# Shaping a minibinder against a Neisseria DUF4298 protein

The binder covers a largely helical surface near the C-terminus of a DUF4298 domain-containing protein from Neisseria chenwenguii, where hydrophobic side chains lie among polar and charged ones. Every structure and outcome here is computed, and none is measured.

Target sequence: MRFHYNDCISARAICGIAFPKNVNNKKEYSMLDEQRLNQIRQMEQTLNDATELMAKIEQLQEEWKNQQPHIQALLDYYFQGDWRADYEAFDNGKIPQGMSCGVLSEDAVFNLISDQQRLSIEAIKLAVKALER

Starting binder, 93 residues: MSEEIKKKGGSKRYNEFPIGMFKSQFEQLMPILKKVIEKAKNGGIADEHVKAFKEVFSEFLESIENDVKKFKLTDEELEKQIKEFEELLKKLQ

Backbone model:
């Protein structure tokens, strides 16, 4: 049976060599010192923060999953569809002024796909790290 | 020059984008697959999670192989990466 550092070295330790068991120190077991209580509080806060983060990630992953058909439509438009013809129409002034046409920039769809690849690779790396021992 | 810029910006860059993108994906995923293989041998990842990674990497490979066939893509380096990735996958249980 071990007391805190000061208690273990105190007059009680000298007097009795009572270390063997002190099974009668039930009161000492029932009262955690402040250092242990602070550690528990810190771990509780850490758990709560991580739990909240997991819920946010789950929500964002569901939203990302739901975007897949839409991202595929952009890919199909950009690589196989009318993107090039629409770009030329824009370049030739055939699209009304004031219409938002960011999708017709040379880099917009490419940058989105590149961002998705980067985030996907990082997510796989993170999954490996989280599941390794 | 402006006519050439329009043609190259649209047709050449975008027609070759899938091949370049697939090569980049293999370059980034190959070390990760090798790490999972190493961890699986040493018990560093539970068997059930190794199986899940194998499914993910297999679906990735299949998706690329399907796109290669669908768009009739031909590239010697990409073909080597596909073969290497497939061989590495066989090392997972």

Mutations always belong to the binder. Each design is compared with the baseline, the best design up to that point.

## 1. What do G9Y, K39R, H49V and F53M do?

Prediction: The design ranks far worse, with no reliable pose. In the baseline, binder His49 and Phe53 on helix 3 cover target Leu131, and Lys39 meets target Glu132. Smaller or more flexible replacements on helix 3 may loosen that cover, though no mutation is tested alone.

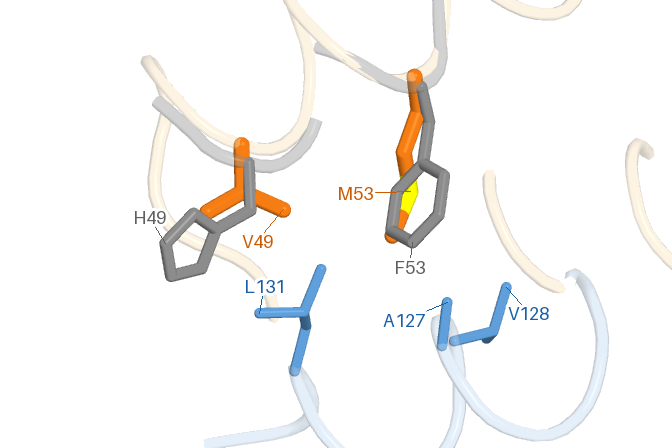
F53M and H49V near target Ala127, Val128 and Leu131, with old side chains gray, new ones orange and target residues blue. Here and below, any dashes link polar atoms that lie close in one sampled model; a bond that most other predictions lack is treated as absent in the text.

## 2. How do Q28I, G44H, A46Q and F53W fare?

Prediction: They are strongly deleterious, leaving the pose uncertain. Binder Phe53 originally fits against target Ala127, Val128 and Leu131, where tryptophan may be too bulky. The other mutations alter the contact with target Ile121 and the loop beside target Arg133.

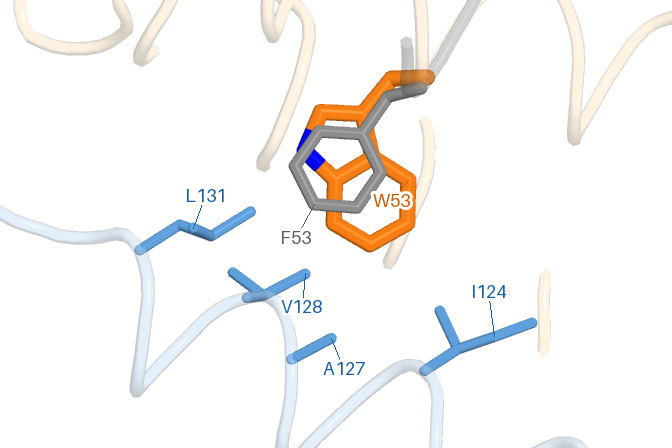
F53W beside target Ile124, Ala127, Val128 and Leu131.

## 3. What about K7M, G9N, F17Y and L29F?

Prediction: This design underperforms in silico, and its placement is unresolved. Of these binder residues, only Leu29 on helix 2 has a firm baseline contact, with target Ile121. A rigid ring might crowd that spot.

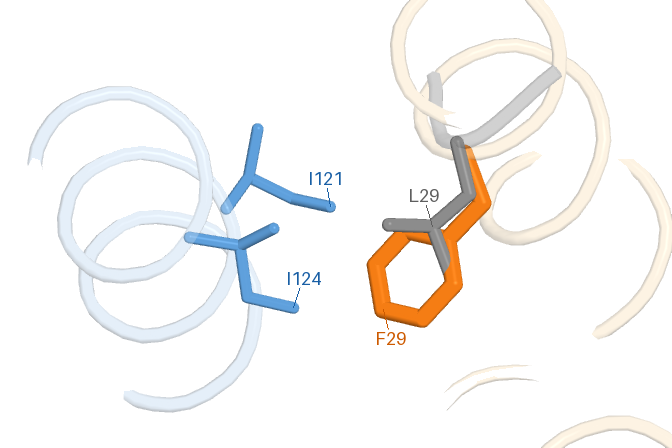
L29F with target Ile121 and Ile124.

## 4. What follows from K6R, G10D, K35W and G43Y?

Prediction: A much weaker binder is expected, with no dependable pose. Tryptophan cannot reproduce the salt bridge from binder Lys35 to target Glu132. Replacing two loop glycines may also strain the backbone.

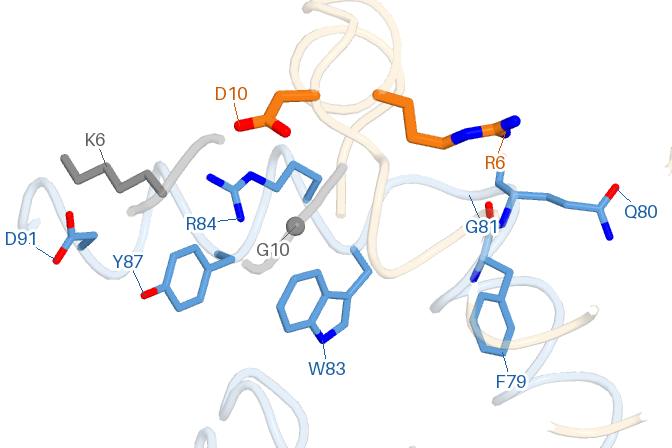
K6R and G10D, laid onto the earlier pose, near target Phe79, Trp83 and Arg84.

## 5. How do F17Y, I32Q, G44L and F53H compare?

Prediction: They rank worse. The pose shifts and binder Tyr17 reaches target Phe110, but Gln32 loses target Ile124, and His53 keeps only target Val128. Polar side chains probably suit this greasy stretch poorly. Binder Leu44 retains the hydrogen bond to target Arg133, which runs between backbones.

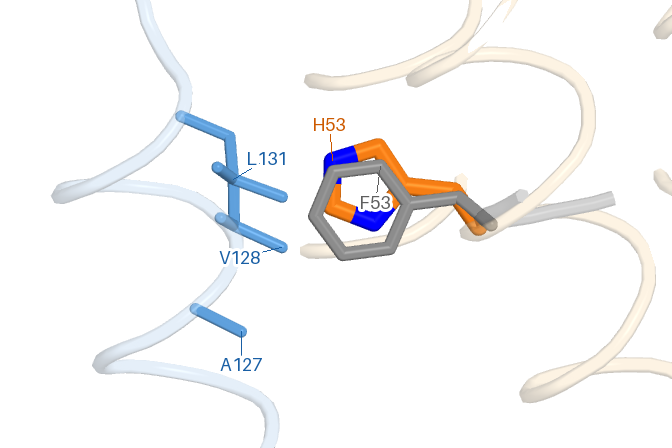
F53H against target Ala127, Val128 and Leu131.

## 6. What comes of K7I, Q28L, L29A and F71Y?

Prediction: The set is very harmful, and no clear pose emerges. Binder Gln28 and Leu29 both rest on target Ile121 in the baseline. Alanine at 29 may leave a gap that leucine next door cannot fill.

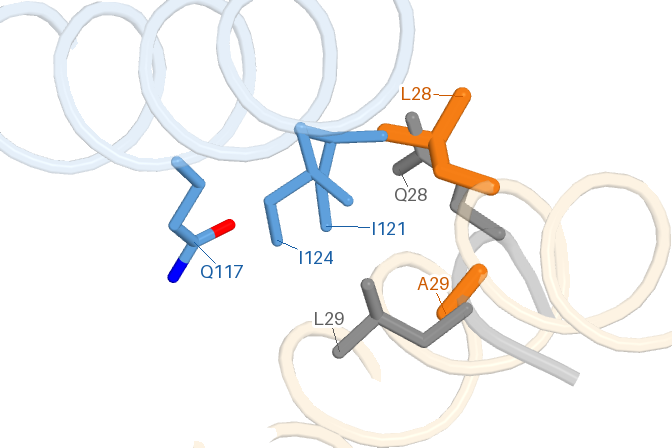
Q28L and L29A near target Gln117, Ile121 and Ile124.

## 7. What happens with K6R, Y14L, F17I and F57L?

Prediction: The design ranks worse and lacks a trustworthy pose. Binder Tyr14 originally touches target Phe79, while Phe17 and Phe57 have no lasting target contact. Removing these rings could disturb the binder's own packing, but the contacts leave the cause open.

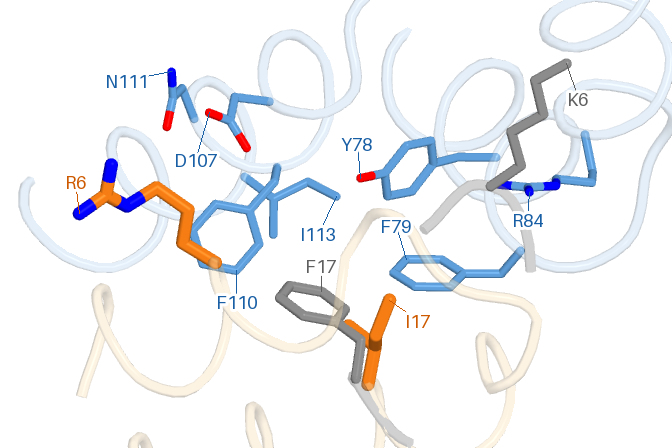
K6R and F17I, laid onto the earlier pose, near target Phe79, Arg84 and Phe110.

## 8. What do S2A, Y14E and Q25A change?

Prediction: They are beneficial, and this design becomes the baseline. Binder Glu14 gives up target Phe79, and Ala25 only grazes target Gln117. As the pose shifts, binder Met21 settles against target Ile113 and Gln117. Trimming position 25 may let helix 2 seat differently, although its effect is not isolated.

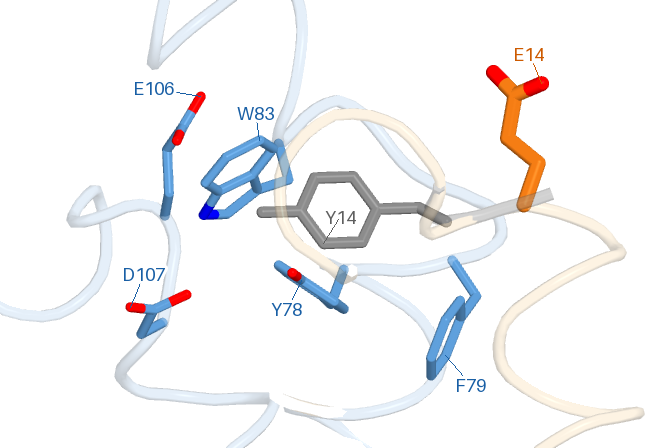
Y14E near target Tyr78, Phe79, Glu106 and Asp107.

## 9. How do L29I, K35I, K39E and F53H perform?

Prediction: They underperform badly in silico, with no settled pose. Binder Lys35 and Lys39 both form salt bridges with target Glu132 in the baseline. The mutations remove both positive charges and add a potentially repulsive acid, while again making position 53 polar.

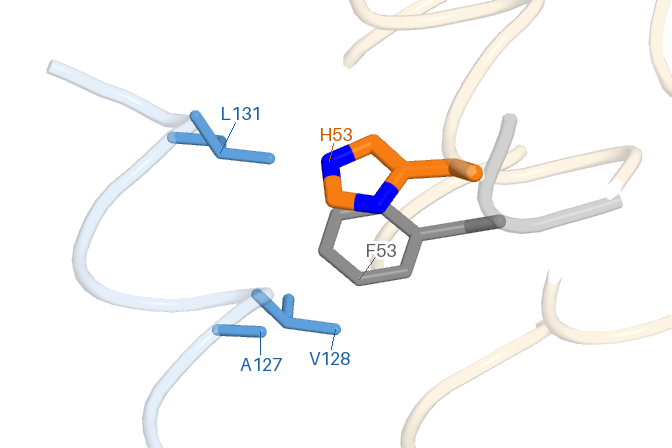
F53H beside target Ala127, Val128 and Leu131.

## 10. What results from K7T, L29Y, A46G and F57L?

Prediction: Binding is expected to be far weaker, and the pose is indeterminate. Binder Leu29 and Phe57 share target Ile124 in the baseline. Enlarging one and shrinking the other plausibly spoils their fit.

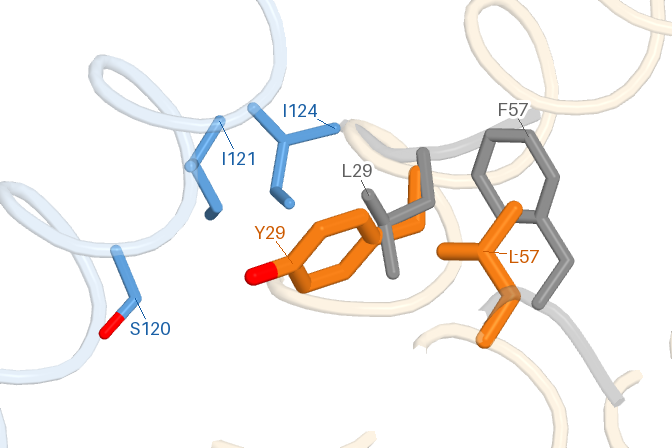
L29Y and F57L near target Ser120, Ile121 and Ile124.

## 11. What about M21F, Q28E, G44R and I45F?

Prediction: The design outperforms the baseline in silico and replaces it. In a shifted pose, binder Phe21 covers target Phe110 and Ile113, while Glu28 stays on target Ile121.

In the binder's loop, Phe45 extends isoleucine's contact with target Glu132 to Val128 and Leu131. Binder Arg44 adds a salt bridge to target Glu132 and a hydrogen bond to the Arg133 backbone. Broader hydrophobic cover and complementary charge may both contribute.

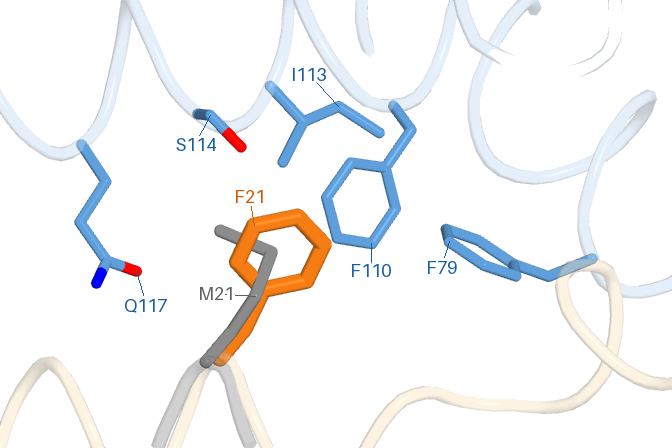
M21F among target Phe79, Phe110, Ile113 and Gln117.

## 12. How do E14R, F45Y, F53M and F71R fare?

Prediction: They are roughly neutral, so the baseline stays. Binder Arg14 gains a salt bridge with target Asp107. Binder Tyr45 loses target Val128 but keeps Leu131, and Met53 touches both. The patch stays covered, which suggests that methionine alone does not explain design 1.

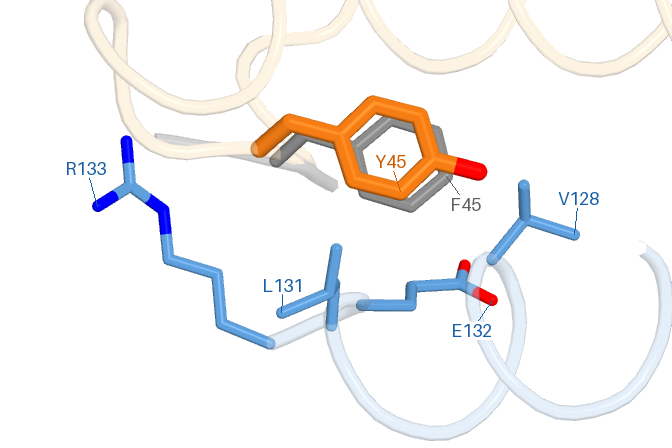
F45Y with target Val128, Leu131, Glu132 and Arg133.

## 13. What do E14D, H49Y and F53A do?

Prediction: The design ranks far worse. Binder position 14 remains peripheral, and Tyr49 keeps histidine's contact with target Leu131. Binder Ala53, however, no longer reaches target Val128, making lost hydrophobic bulk the likeliest cause.

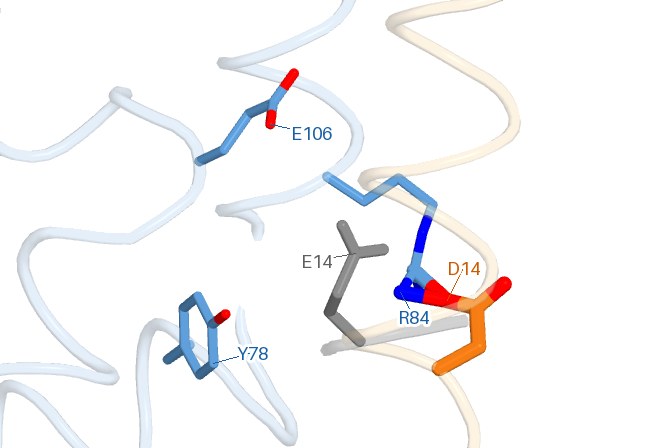
E14D near target Tyr78, Arg84 and Glu106.

## 14. What follows from K6I, I32V, K35Y and A46L?

Prediction: They are helpful and carry forward into a new baseline. Binder Lys35 had lost steady contact, whereas Tyr35 lies on target Val128 and hydrogen-bonds to Glu132. Its ring and hydroxyl seem suited to this boundary between nonpolar and charged surface.

Binder Leu46 leans on target Arg133, Val32 keeps target Lys125, and Ile6 stays clear. The pose shifts, and binder Glu28 forms a salt bridge with target Lys125 as Lys39 loses its bridge to target Glu132.

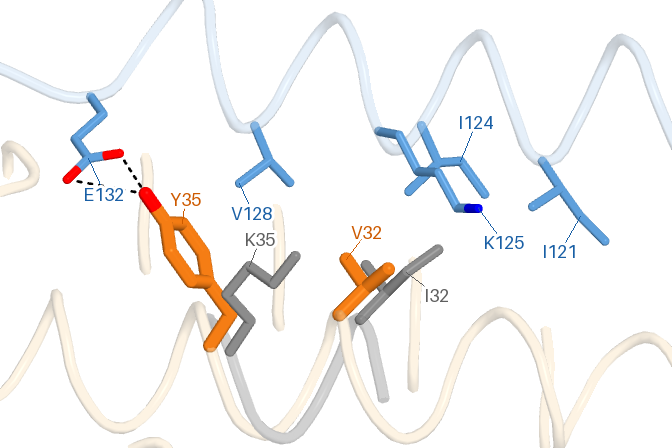
I32V and K35Y near target Lys125, Val128 and Glu132.

## 15. How do E3Q, R44W, F45I and F53I compare?

Prediction: They are highly deleterious. Binder Trp44 keeps the backbone-to-backbone bond with target Arg133, but Ile45 and Ile53 make only glancing contacts where phenylalanines covered target Val128 and Leu131. Isoleucine is hydrophobic, yet probably too short to serve at both positions at once.

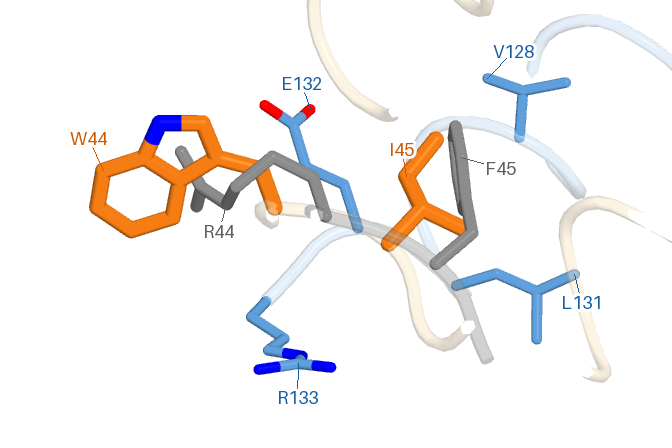
R44W and F45I by target Val128, Leu131, Glu132 and Arg133.

## 16. What comes of E3S, I5F, R13M and F71Y?

Prediction: The set is harmless but brings no clear gain, and the baseline is kept. Binder Phe5 picks up target Phe110 as position 13 lets go of it, and Tyr71 meets target Phe79 and Gln80. These gains and losses may offset each other.

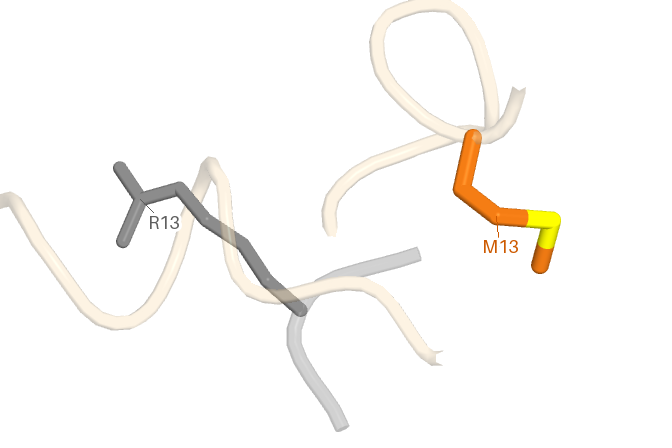
R13M, with the old binder laid onto the new pose and no target residue near enough to draw.

## 17. What happens with M1F, E3L, R44E and F45R?

Prediction: A far weaker binder is expected. Binder Glu44 loses the hydrogen bonds to target Arg133. Binder Arg45 abandons target Val128 and Leu131 and sits near the like charge of Arg133. These loop changes probably matter most, since positions 1 and 3 make no steady target contact.

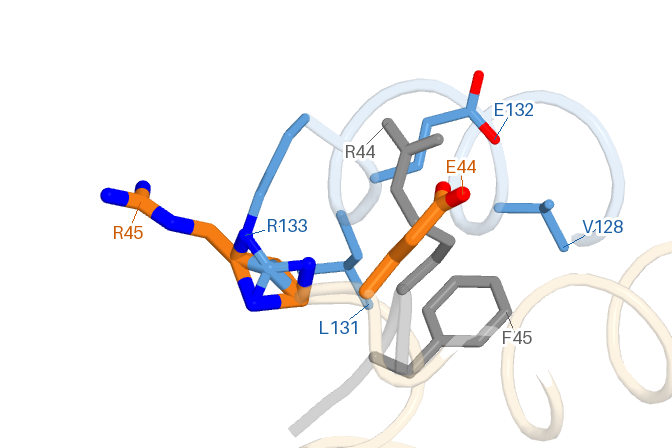
F45R and R44E near target Val128, Leu131, Glu132 and Arg133.

## Which design ranks highest?

Design 14 does, combining its mutations with those of designs 8 and 11. It ranks far better than the start, and its modelled interface is confident.

Final sequence: MAEEIIKKGGSKRENEFPIGFFKSAFEELMPVLKYVIEKAKNGRFLDEHVKAFKEVFSEFLESIENDVKKFKLTDEELEKQIKEFEELLKKLQ

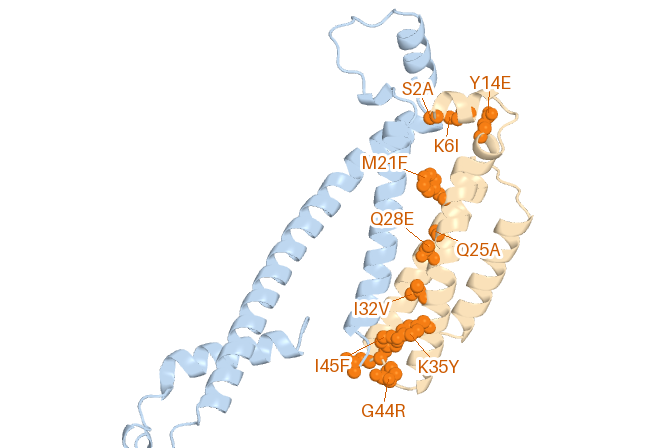
The final complex, with the target pale blue, the binder pale orange and side chains that differ from the start as orange spheres.

## What does this target want from a binder?

The predictions favor hydrophobic cover along the target's last helix. Binder Phe17 and Phe21 meet target Phe110, and Leu29 fits target Ile121 and Ile124. Binder Phe45 and Phe53 cover target Val128 and Leu131, with tyrosine at 45 and methionine at 53 tolerated together in one design.

At the polar margins, the favored pairings are binder Glu28 with target Lys125, binder Tyr35 with target Glu132, and the binder's loop around Arg44 hydrogen-bonded to target Arg133.

The predictions argue against small or polar residues at binder position 53, positive charge at 45, acids at 39 or 44, and replacing Leu29. Because the mutations all come in groups, these preferences remain inferences.